The target is the phosphorylated adapter RNA export protein from Oscillochloridaceae, or possibly one domain of it.

Target sequence: MRGSRQRDRRDREEQQRQAEIAQRQAVRKVRQTIEHIATTLGETEERQFAQITRVVEVCGVDESMSLLEETLQIEANGGMMTADGERRRSPGGAYMTLLKKRLKESGRKDDLKRII

Starting minibinder sequence: SEFEEIERIYRKIERILDDIMDILYLGVVRARASGSSNPKIADIYMEMYKIVHRLKLKLQKIMKKLEEEEEEEEQ

Nothing was measured in the laboratory: every structure and every effect described here was a computed prediction.

## Round 1: L26D and R30A

L26D with R30A seemed to diminish predicted affinity sharply. On the binder's first helix, L26 had packed against target R24 and V27, while R30 had hydrogen-bonded to target Q23. The variant could not be placed reliably, perhaps because short aspartate and alanine left that patch poorly covered. Both swaps were dropped.

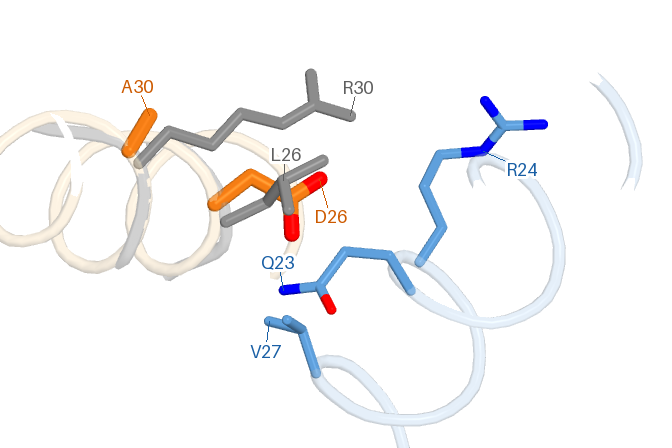
L26D and R30A near target Q23, R24 and V27, with old side chains gray, new ones orange and target residues blue. The close-ups each come from a single predicted structure, whose polar contacts are dashed; some don't hold up in repeat predictions, and the text doesn't count them.

## Round 2: D22Q and K50M

By the model's reckoning, the D22Q and K50M variant was a weaker binder than the starting design, which stayed. Binder D22 had formed salt bridges with target R28 and R31, and K50, on the second helix, with target E46. Glutamine still touched both arginines and methionine packed against target F49, but these neutral contacts apparently could not replace the charge pairs.

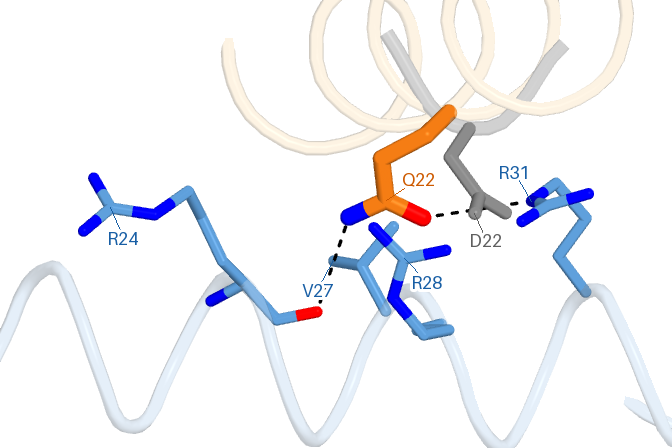
D22Q with target R24, V27, R28 and R31.

## Round 3: Y25M and L26P

Swapped into the starting design, Y25M and L26P severely impaired modelled binding and were discarded. Binder Y25 had lain against target V27, V30 and R31 and hydrogen-bonded to E57. No dependable complex emerged. Methionine lacks tyrosine's ring and hydroxyl, and proline disrupts helices, so either could have been responsible.

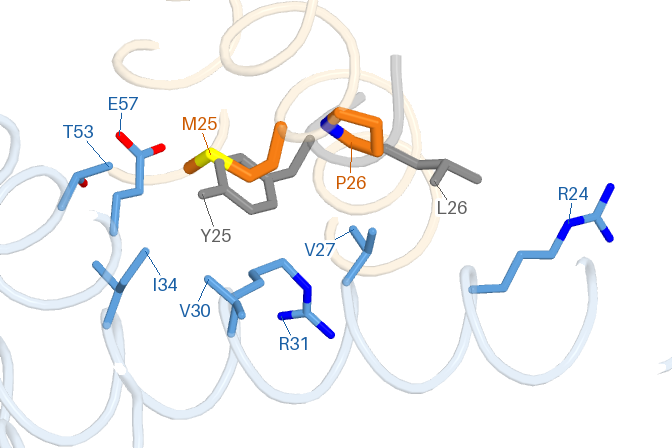
Y25M and L26P near target R24, V27, V30, R31 and E57.

## Round 4: R30K and Y49W

The predicted interaction of the R30K and Y49W variant roughly kept the strength of the starting design, which was retained. Lysine only grazed target Q23, giving up the hydrogen bond. Binder Y49 had packed against target R31 and F49, whereas tryptophan met I34 and T53 as the binder shifted. The new packing may have offset the old.

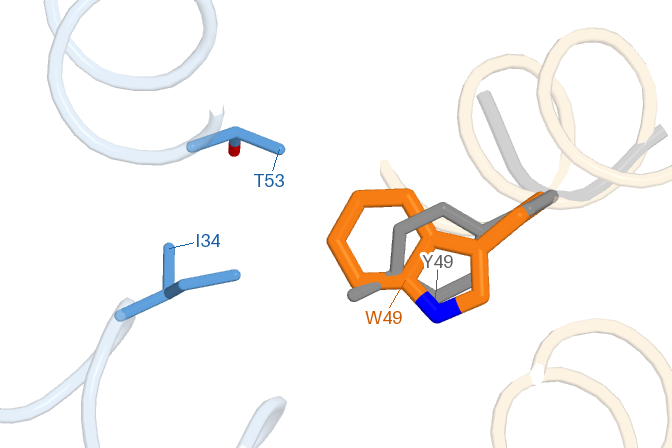
Y49W with target I34 and T53, the old binder overlaid on the new pose.

## Round 5: D22T and Y25W

D22T with Y25W was predicted to reduce affinity greatly, and neither was kept. Threonine stayed in touch with target R28 and R31 but could not form salt bridges. Tryptophan packed against target V27, I34 and T53, losing tyrosine's contacts with V30 and R31 and its hydrogen bond to E57. Either loss could have mattered.

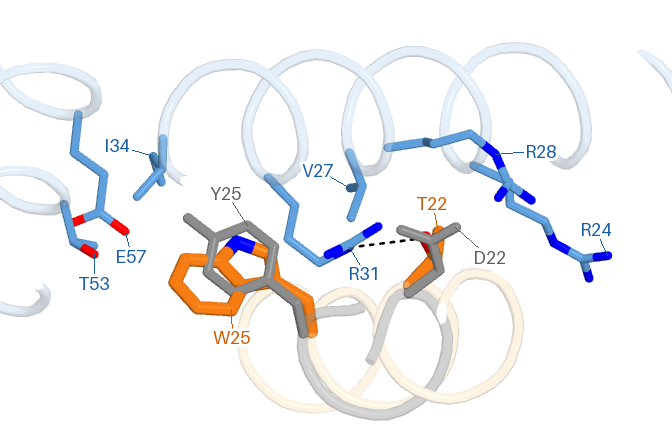
Y25W and D22T with target V27, R28, R31, I34, T53 and E57.

## Round 6: D18S and L26Y

With D18S and L26Y, predicted affinity improved over the starting design, and this became the best design so far. Serine gave up the salt bridge from binder D18 to target R31. Tyrosine kept leucine's packing against target R24 and V27 and extended it to Q23. The broader ring was a plausible source of the gain, though the swaps were not separated.

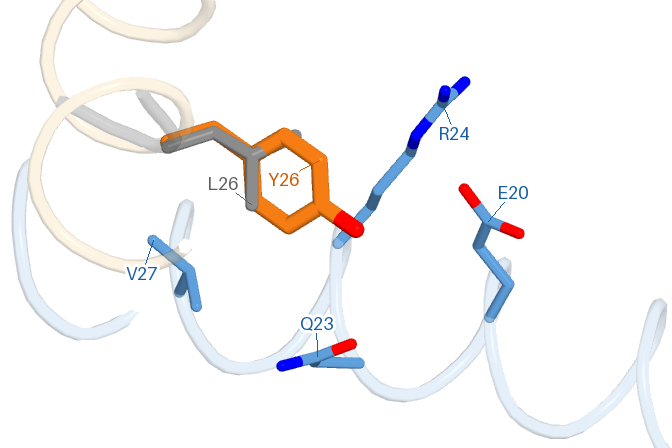
L26Y with target E20, Q23, R24 and V27.

## Round 7: D22L and K56H

D22L with K56H seemed to weaken modelled binding drastically, and the pair was dropped. Binder D22 had paired with target R31, while K56 had paired with target E35 despite lying near the positive R31. The variant had no trustworthy placement. Leucine, a hydrophobic group facing target arginines, looked the poorer chemical match, but histidine could have contributed.

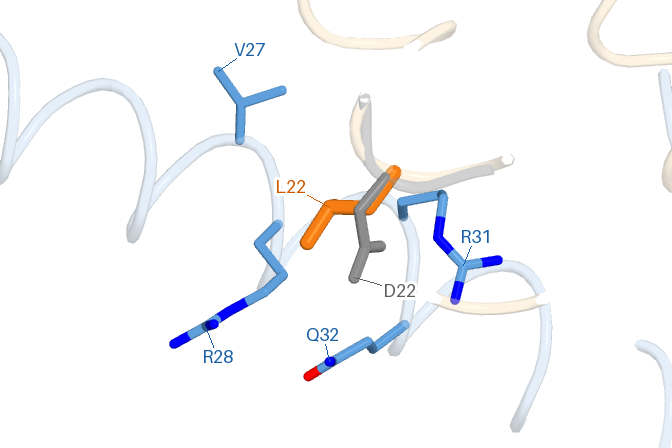
D22L, overlaid on the earlier pose, with target V27, R28, R31 and Q32.

## Round 8: K50E and R54K

The model judged the K50E and R54K variant a weaker binder than the best design so far, and it was set aside. Binder K50 and R54 had both formed salt bridges with target E46. Glutamate now placed a negative charge beside that acid, and lysine at 54 hardly reached it. Attraction had probably given way to repulsion.

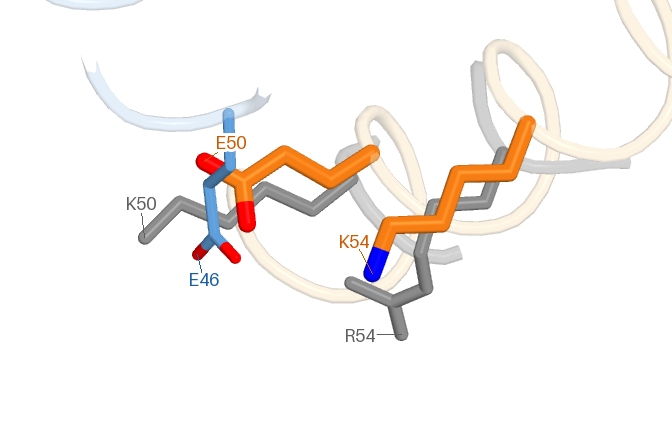
K50E and R54K with target E46.

## Round 9: R32H and Y49M

Introduced into the best design so far, R32H and Y49M badly impaired predicted binding and were not kept. Binder R32 had formed a salt bridge with target E57, but the shorter histidine made no lasting contact. Methionine retained tyrosine's packing against target F49 but not R31, and the binder shifted. Long reach at 32 and a ring at 49 may both have helped seat it.

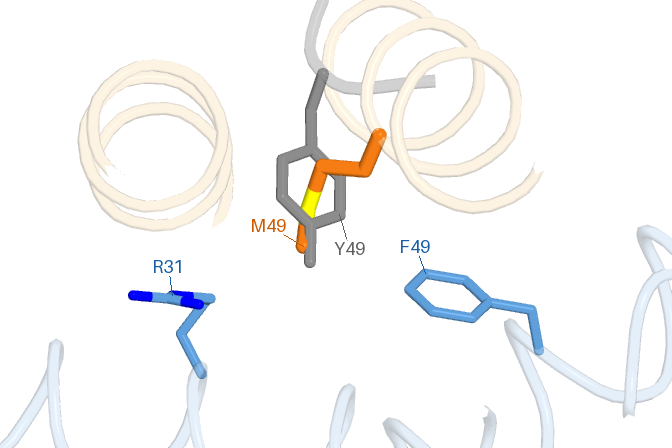
Y49M with target R31 and F49.

## Round 10: K50L and R54Y

The modelled interaction of the K50L and R54Y variant lost much strength against the best design so far, which stood. Leucine packed against target F49 and A50, while tyrosine found no stable partner. Both salt bridges to target E46 disappeared, suggesting, as in round 8, that this glutamate favored a positive neighbor.

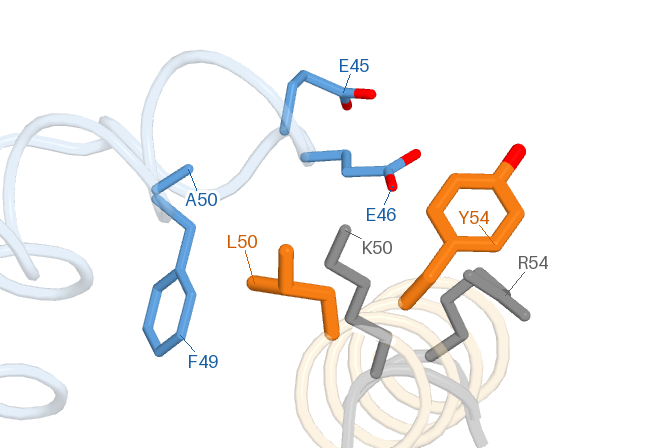
K50L and R54Y with target E45, E46, F49 and A50.

## Round 11: R30M and K56F

R30M with K56F was predicted to enhance affinity, and both were carried forward. Methionine packed against target Q23, which arginine had by then only brushed. Phenylalanine traded lysine's salt bridge with target E35 for packing on the same residue, and removed a positive charge near target R31. Binder S18 and H53 also gained hydrogen bonds, to target R31 and E35 respectively. Closer packing and less repulsion may both have helped.

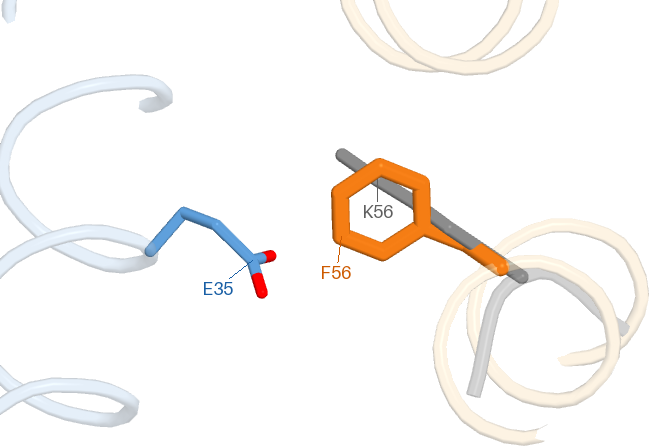
K56F with target E35.

## Round 12: V29A and F56I

With V29A and F56I, predicted affinity fell far below that of the best design so far, and both were dropped. Alanine still touched target V27, though it offered less surface than valine. Isoleucine lost phenylalanine's contact with target E35, and binder H53 lost its hydrogen bond there. Both smaller side chains may have loosened the fit.

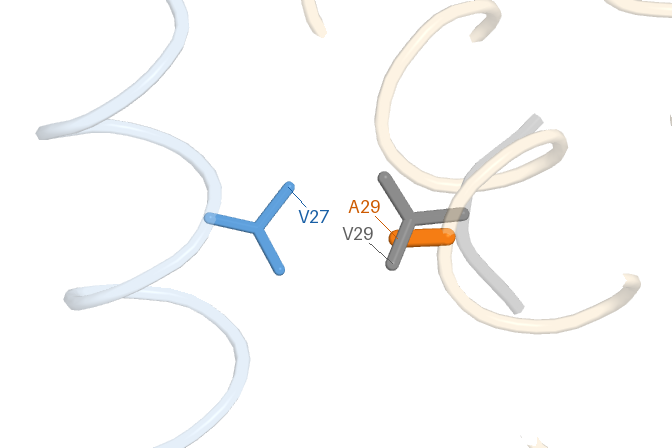
V29A with target V27.

## Round 13: K40E and H53M

K40E with H53M seemed to diminish predicted affinity, and neither was adopted. Binder position 40 made no persistent contact as either residue. Methionine at 53 packed against target E35 and F49 but lacked histidine's hydrogen bond to E35. Glutamate might also have acted at a distance through its charge, so the cause remained uncertain.

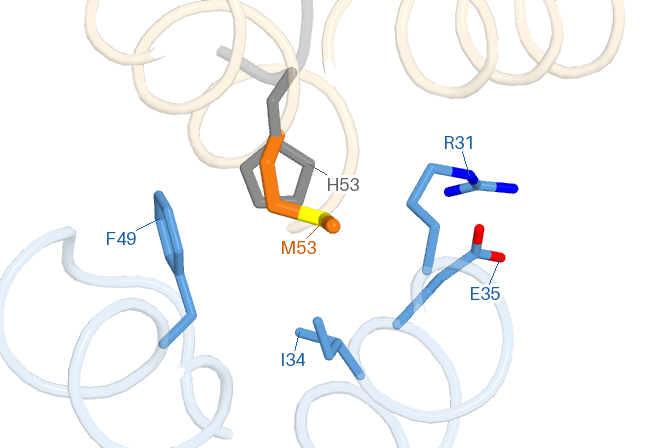
H53M with target R31, I34, E35 and F49.

## Round 14: K61R and E72A

By the model's estimate, the K61R and E72A variant bound about as well as the best design so far, which stayed. Neither position on the binder's second helix engaged the target steadily before or after, consistent with the lack of effect.

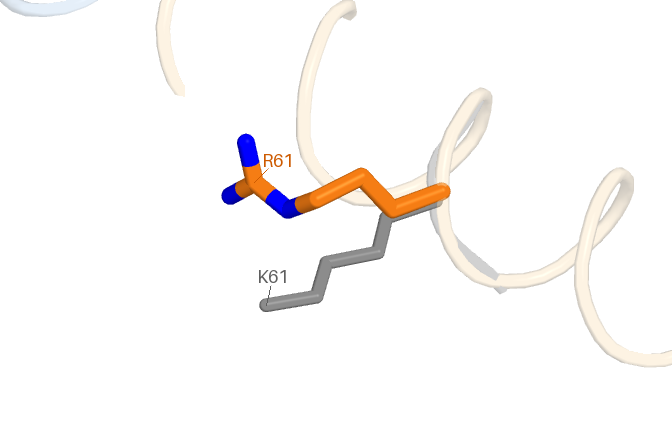
K61R, with no target residue close enough to draw.

## Round 15: H53M and K61R

Swapped into the best design so far, H53M and K61R left modelled binding about the same and were not retained. Methionine packed against target E46 and F49, again without the hydrogen bond to E35. This time arginine reached the backbone of target T44 and formed a salt bridge with E45. Those contacts may have compensated, or K40E may have caused the decline in round 13.

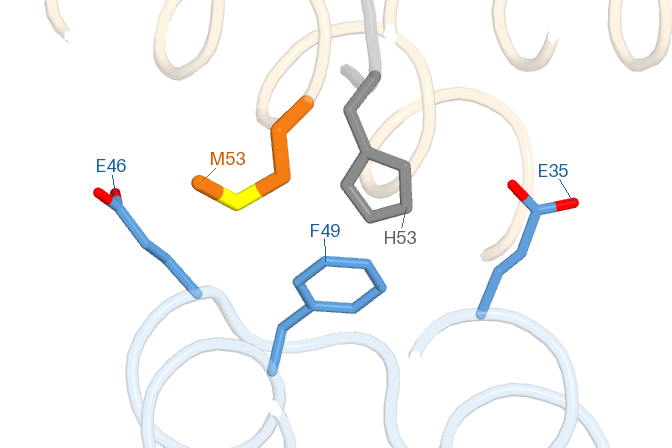
H53M with target E35, E46 and F49.

## Round 16: Q60F and K61R

The predicted interaction of the Q60F and K61R variant lost strength against the best design so far. Binder Q60 had made no regular contact, whereas phenylalanine packed against target T39 and T44. Arginine hydrogen-bonded to the backbone of T44, and binder R54 replaced K50 as the salt-bridge partner of target E46. Since both earlier K61R variants had held level, Q60F was the likelier cause, though the contacts did not show why.

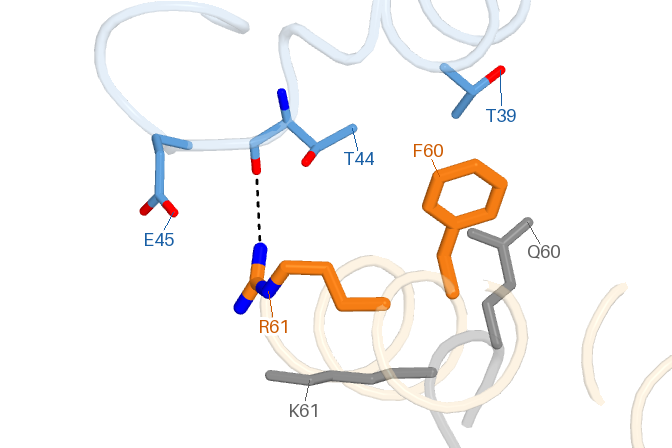
Q60F and K61R with target T39, T44 and E45.

## What the target favored

The best design overall came from round 11. It carried D18S, L26Y, R30M and K56F and was predicted to bind better than the starting design.

Final sequence: SEFEEIERIYRKIERILSDIMDILYYGVVMARASGSSNPKIADIYMEMYKIVHRLFLKLQKIMKKLEEEEEEEEQ

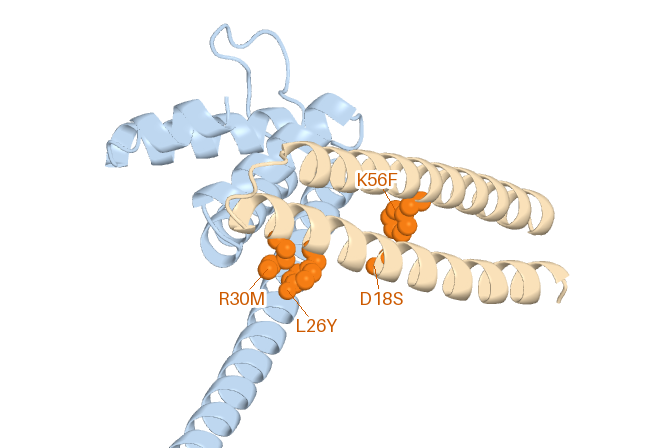
The final complex, with the target pale blue, the binder pale orange and the side chains changed from the start as orange spheres.

Because swaps came in pairs, preferences at single positions remained inferences. On the binder's first helix, the predictions favored tyrosine at 25, packed against target V27, V30, R31 and I34 and hydrogen-bonded to E57. Beside it, binder Y26, V29 and M30 covered the patch formed by target Q23, R24 and V27. On the second helix, they favored aromatic rings at 49, against target R31 and F49, and at 56, against target E35.

They also favored complementary charges at three sites: an acid at binder 22 facing target R28 and R31, arginine at 32 reaching target E57, and a positive residue at 50, supported by R54, near target E46. The salt bridges from binder 18 and 56 appeared dispensable.

The changes to avoid, by these predictions, were neutralizing binder 22, removing or reversing the positive charge near target E46, putting aspartate or proline at 26, replacing Y25, shrinking the side chains at 29 and 56 together, and adding a bulky ring at 60.